Fitting a minibinder to Mini-ribonuclease 3

This site on Mini-ribonuclease 3, from a Clostridiales bacterium, mixes oily and charged side chains. Its helices display leucines, valines and aromatic rings alongside aspartate and arginine. A binder has to cover the nonpolar surface while leaving charges either paired or in water.

The target sequence is: MNKTISKAEARNYSALQLAFIGDAVYNLVMRLHSLQEGKGLRAMHMRTTGRVNAVAQSKALKTLEGLLDEEELDIVRRGRNAHPRHQAPRSATTAQYCASTGFEALIGYHYLTGQTDRLRELFTYLQTHTGE

The starting binder, a helical protein of 71 residues, is: PSLLEEFRQAARKFARVFDFIGKPEHARVTREIVEASRTERAVRRLAEQITDAPLDADLAGLRRILRELRQ

All structures and binding effects here are computed, and none is measured. Each step makes one or two replacements in the parent sequence, the best design so far, and is compared with it.

What happens with Phe14Ile and Phe20Leu together? Both sit in the binder's first helix, where Phe14 rests on target Ala24, Val25, Leu28 and Tyr111, and Phe20 on target Tyr13, Gln17, Phe20 and Ile21. By the model, the variant is far less likely to bind. No reliable pose emerges. Losing both rings probably removes much nonpolar contact, though their shares cannot be separated.

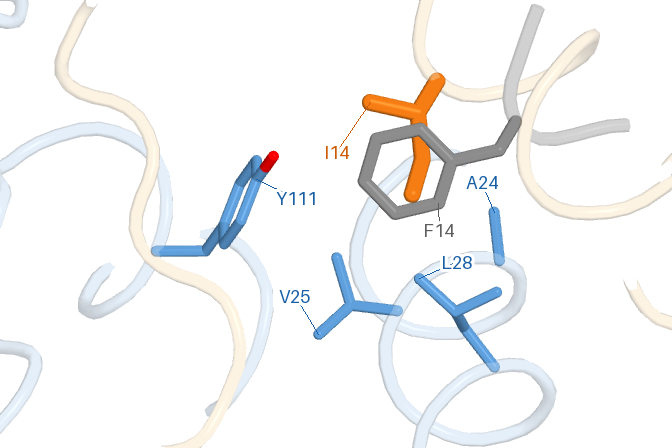
Phe14Ile near target Ala24, Val25, Leu28 and Tyr111, with the old side chain gray, the new one orange and target residues blue. Throughout, dashed lines are the polar contacts of just the one model drawn; the text counts only contacts that most of the models share.

What does Phe14Leu do alone, at the ring spanning target Ala24, Val25, Leu28 and Tyr111? Predicted binding becomes far less likely. Leu14 reaches only Leu28, and although binder Phe18 picks up Tyr111, binder Phe20 loses target Ile21. Being hydrophobic seems insufficient here without the breadth of a ring.

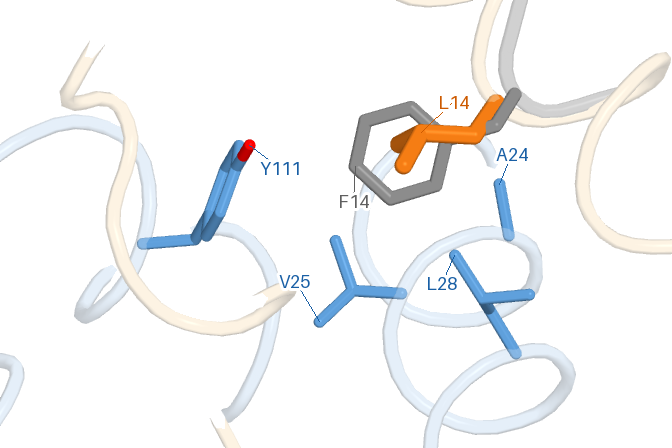
Phe14Leu beside target Ala24, Val25, Leu28 and Tyr111.

How does Leu3Glu fare, near the start of the first helix? Leu3 lies against target Leu35. This design is more likely to bind, by the model, and becomes the parent sequence. Glu3 lies along target Leu41, Arg42 and His45, while binder Ile21 gains target Leu112 and binder Pro54 leaves target Leu28 and Val29. No new salt bridge appears, and the contacts do not clearly explain the gain.

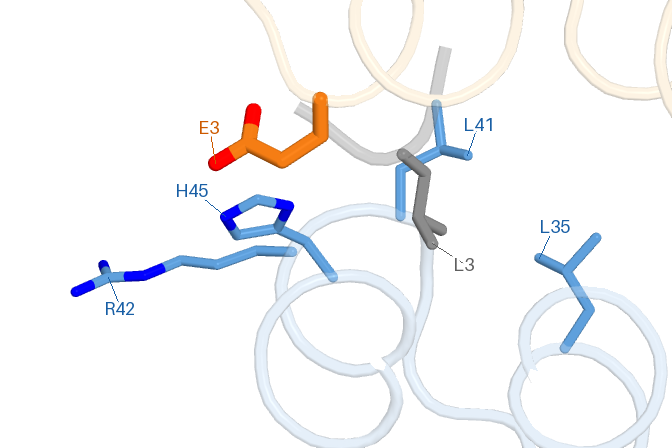
Leu3Glu with target Leu35, Leu41, Arg42 and His45.

What follows from Glu3Lys with Ala57Val? Glu3 touches target Leu41, Arg42 and His45, while Ala57, in a loop, has no lasting contact. The model finds the pair less likely to bind. Lys3 holds no steady contact, and Val57 only grazes target Asn2 and Tyr111. Lost packing may matter, but either replacement could be responsible.

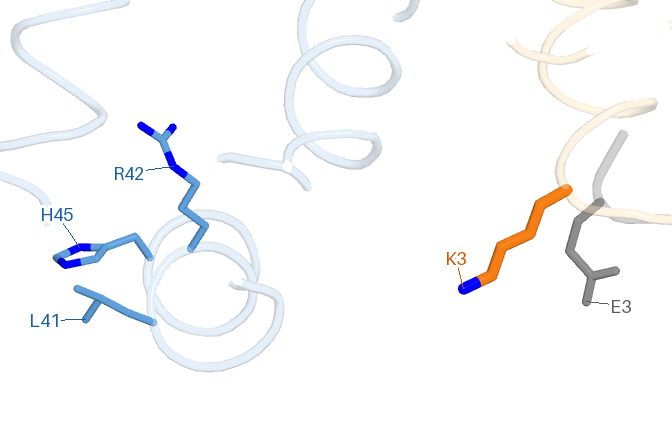
Glu3Lys with target Leu41, Arg42 and His45.

What is the effect of Ile21Glu, where the binder's first helix meets target Leu112? Binding is far less likely in the model. Glu21 still touches Leu112 and hydrogen-bonds to target Tyr111, but binder Val17 and Phe20 both lose target Phe20. One hydrogen bond probably cannot repay the cost of drawing a carboxylate out of water into nonpolar surroundings.

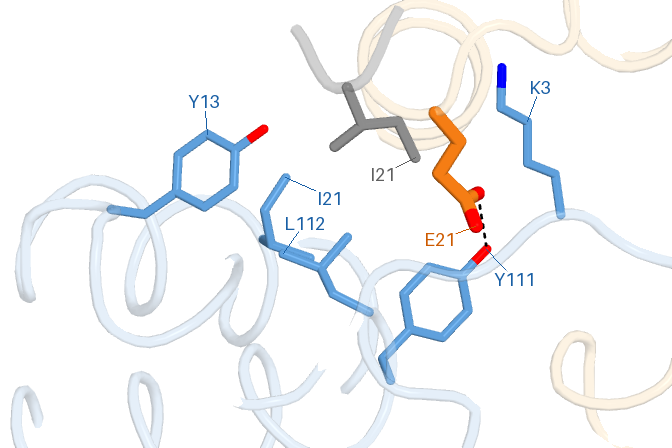
Ile21Glu among target Lys3, Tyr13, Ile21, Tyr111 and Leu112.

How do Glu40Leu and Ala47Met act in the binder's third helix? Glu40 contacts target Leu35 and Leu41, and Ala47 contacts target Leu28 and Leu32. The result is far less likely to bind, by the model. Leu40 keeps only Leu35, and Met47 only Leu32. The longer methionine might hold the helices apart, but the step does not isolate it.

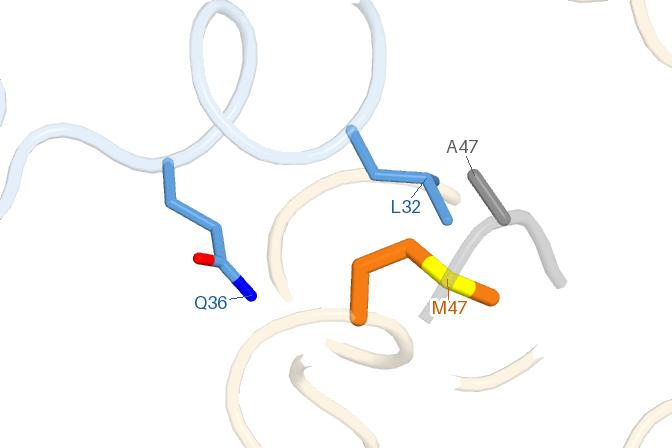
Ala47Met near target Leu32 and Gln36, with the old binder laid onto the new pose.

What about Phe14Val with Lys23Glu? Phe14 covers target Ala24, Val25, Leu28 and Tyr111, and the binder's loop residue Lys23 brushes target Lys3. The predicted likelihood of binding drops sharply. Glu23 rests on Lys3, while Val14 loses Val25 and Tyr111. This fits the result for leucine at 14, though the charge reversal may contribute.

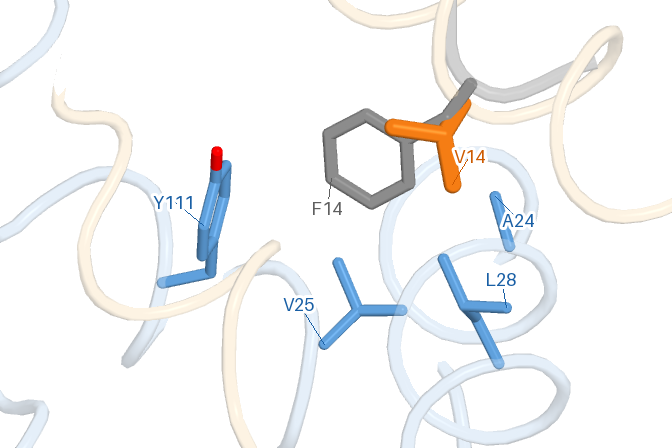
Phe14Val beside target Ala24, Val25, Leu28 and Tyr111.

What do His26Arg and Pro54Phe bring? His26, in the binder's second helix, has no steady contact, and Pro54, in the third, grazes target Thr116. The model rates this design more likely to bind, and it becomes the parent sequence. Arg26 just reaches target Asn2. Phe54 settles on target Leu28, and its backbone hydrogen-bonds to target Tyr111. Binder Val43, Ala47 and Ile50 gain target Leu35, Gln36 and Leu32, respectively. Trading proline for a ring may seat this helix better, though neither replacement is tested alone.

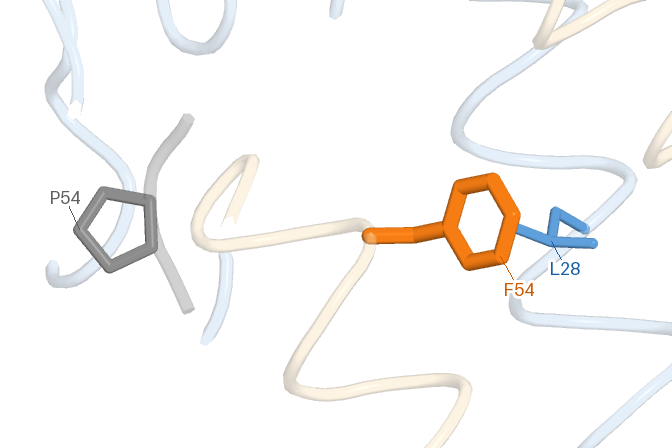
Pro54Phe at target Leu28, with the old binder laid onto the new pose.

What if Glu3Leu restores the starting residue? In this parent sequence, Glu3 hydrogen-bonds to target Ser34 and lies against Leu35. The variant is about as likely to bind, by the model, so Glu3 stays. Leu3 keeps Leu35 without the hydrogen bond, suggesting that glutamate's earlier advantage depends on the rest of the design.

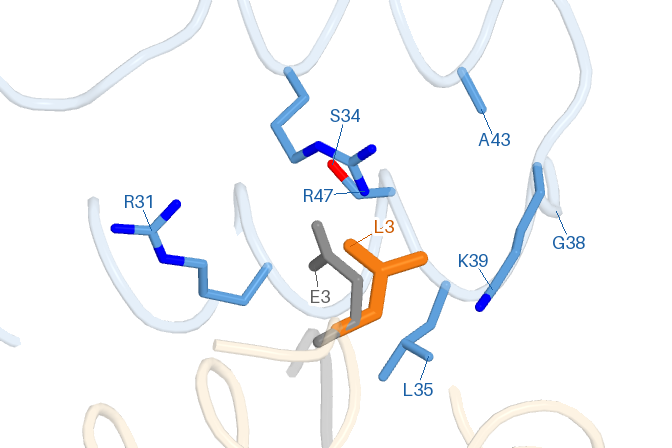
Glu3Leu near target Arg31, Ser34 and Leu35.

How does the third helix respond to Arg44Tyr and Leu55His? Arg44 rests on target Leu35 and hydrogen-bonds to its backbone, while Leu55 touches target Val29 and Arg120. Modelled binding becomes less likely. Tyr44 keeps the packing without the bond, and His55 trades Val29 for target Thr116 and Phe123. Binder Phe7 and Val43 lose Leu35. Either the missing bond or the more polar residue at 55 could be the cause.

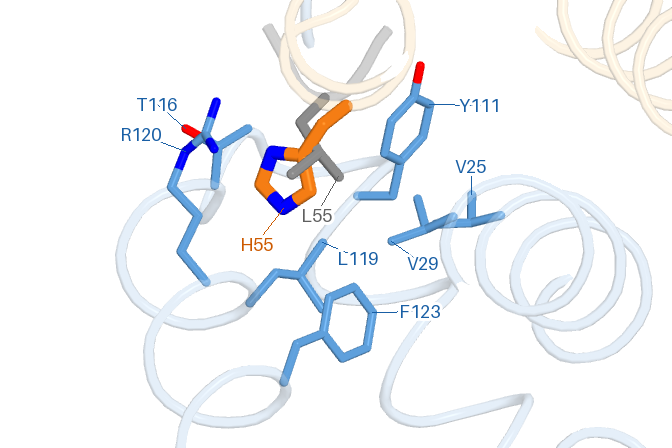
Leu55His among target Val29, Thr116, Arg120 and Phe123.

What does Ile21Leu do to the binder's contact with target Leu112? The predicted chance of binding is essentially unchanged, and the parent sequence stands. Leu21 lightly touches target Tyr13, Ile21, Tyr111 and Leu112. Set beside the glutamate result, this suggests that nonpolar character matters more here than exact shape.

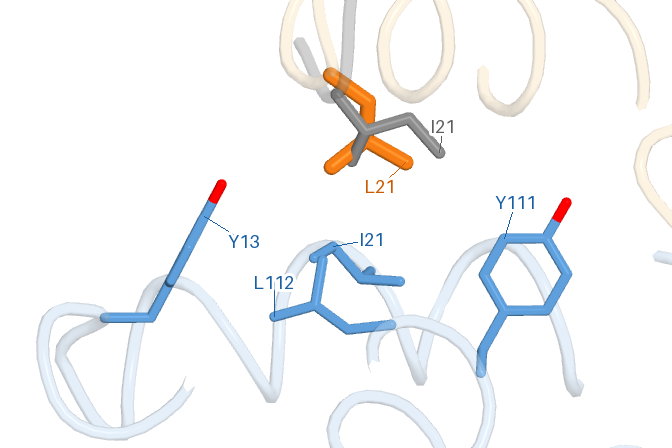
Ile21Leu among target Tyr13, Ile21, Tyr111 and Leu112.

And Leu55Met, at the residue lying on target Val29 and Arg120? The model makes binding neither more nor less likely, so leucine remains. Met55 keeps both contacts and adds target Leu119 and Phe123, while binder Phe7 loses target Leu35. A flexible nonpolar chain appears to fit, though its extra reach brings no net gain.

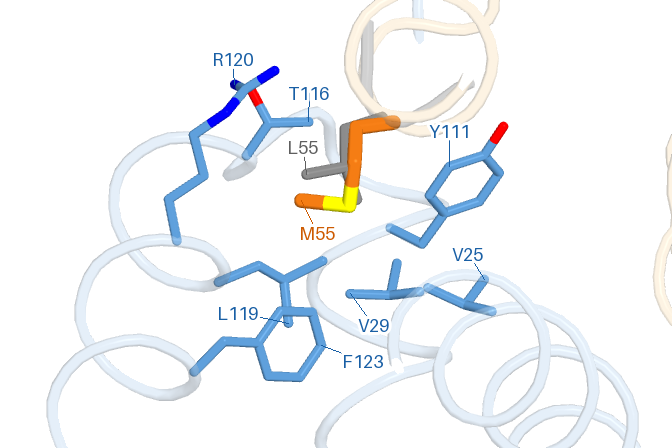
Leu55Met among target Val29, Leu119, Arg120 and Phe123.

What comes of Arg44Phe with Ile50Glu? Arg44 bonds to the backbone of target Leu35, and Ile50, also in the third helix, rests on target Leu32. By the model, this pair is far less likely to bind. Phe44 touches Leu35 without the bond, and Glu50 hardly meets Leu32. Binder Glu3 and Glu40 also lose their packing on Leu35, and binder Leu55 leaves target Arg120. The lost bond and a charge beside a leucine are both plausible causes.

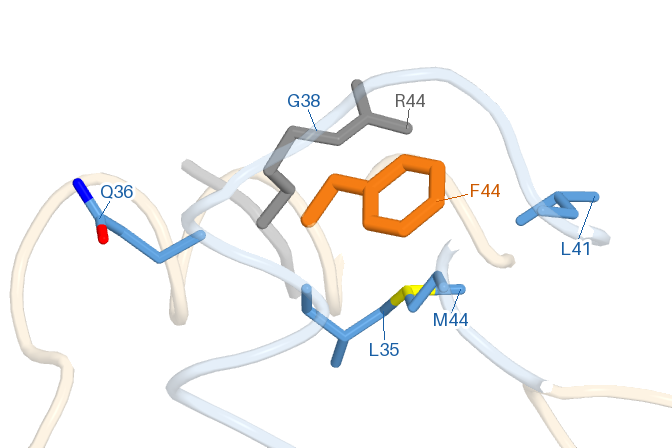
Arg44Phe near target Leu35, Gln36 and Leu41.

Where do Glu3Asp and Asp52Asn lead? Glu3 contacts target Ser34 and Leu35, and Asp52, in the third helix, forms a salt bridge with target Arg120. Binding is predicted to be about equally likely, and neither is kept. Asp3 touches Leu35 and pairs with target Arg47, while Asn52 hydrogen-bonds to Arg120. These polar contacts may simply substitute for the old ones.

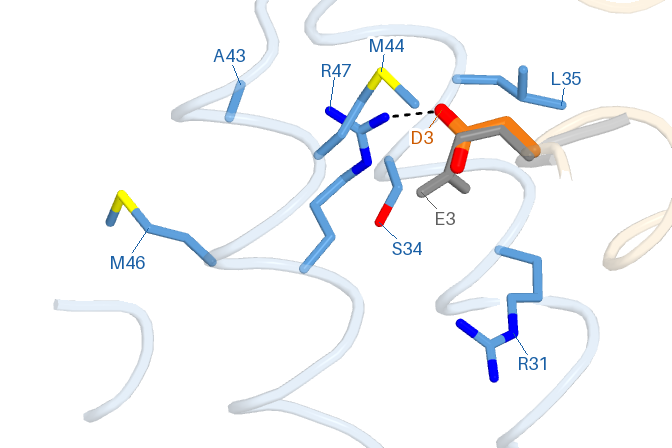
Glu3Asp near target Ser34, Leu35 and Arg47.

What about Glu3Arg with Asp58Arg, both charge reversals? Glu3 meets target Ser34 and Leu35, and the loop residue Asp58 skims target Asn2. The model sees little difference in the likelihood of binding, and the parent sequence stands. Arg3 bonds to the backbone of Ser34 and lies along target Leu35, Leu41 and Met44, while Arg58 touches target Lys3. Position 3 apparently needs no particular charge.

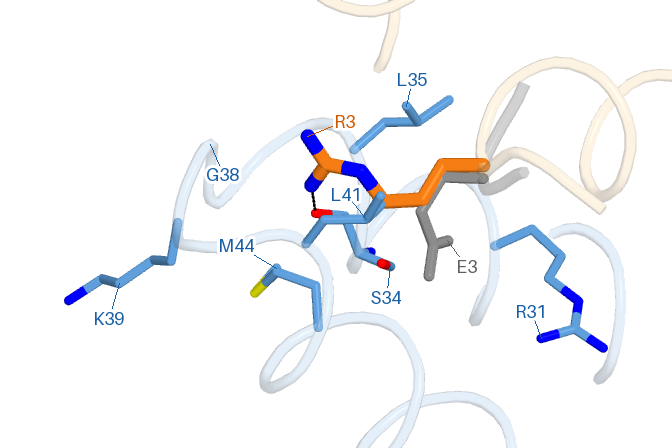
Glu3Arg near target Ser34, Leu35, Leu41 and Met44.

How do Ala10Val and Asp52Ser compare? Ala10, in the first helix, sits on target Asn27 and Leu28, and Asp52 pairs with target Arg120. This design is about as likely to bind, by the model, and is not kept. Val10 adds target Arg31, Ser52 scarcely reaches Arg120, and binder Phe7 and Val43 lose target Leu35. The salt bridge looks dispensable, unless valine offsets its loss.

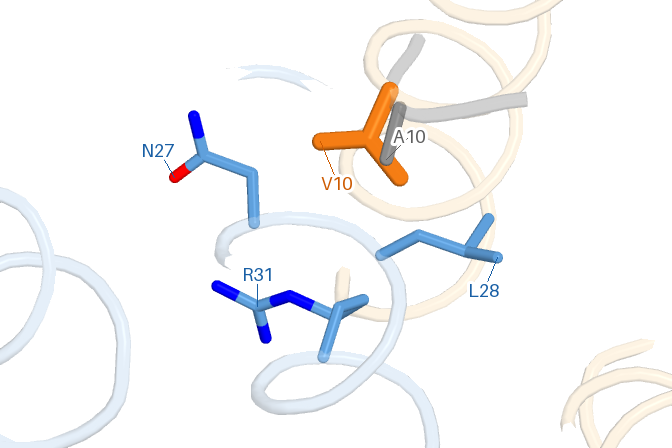
Ala10Val beside target Asn27, Leu28 and Arg31.

The best design overall carries Leu3Glu, His26Arg and Pro54Phe. By the model, it has a confident interface and is far more likely to bind than the starting binder. Its sequence is: PSELEEFRQAARKFARVFDFIGKPERARVTREIVEASRTERAVRRLAEQITDAFLDADLAGLRRILRELRQ

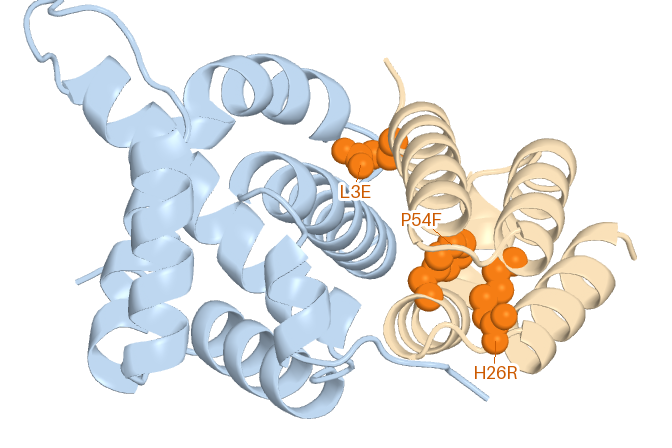
The final complex, with the target pale blue, the binder pale orange and side chains that differ from the start as orange spheres.

What does this target want from a binder? The predictions favor nonpolar packing from the first and third helices. Binder Phe14, spanning target Ala24, Val25, Leu28 and Tyr111, has the clearest support, and position 21 suits isoleucine or leucine. Binder Phe7, Val17 and Phe20 extend that surface, though none is varied alone. In the third helix, the favored design sets Ile50 on target Leu32, Phe54 on Leu28 and Arg44 at the backbone of Leu35, and keeps Ala47 small, all on evidence from paired replacements. Position 55 accepts leucine or methionine.

Binder Glu6, Lys13, Asp52 and Asp56 form salt bridges with target Arg31, Asp23 and Arg120, although position 52 appears tolerant, as does position 3. The predictions argue against smaller aliphatic residues at 14 and an acid at 21, and more tentatively against an acid at 50 or an aromatic ring at 44.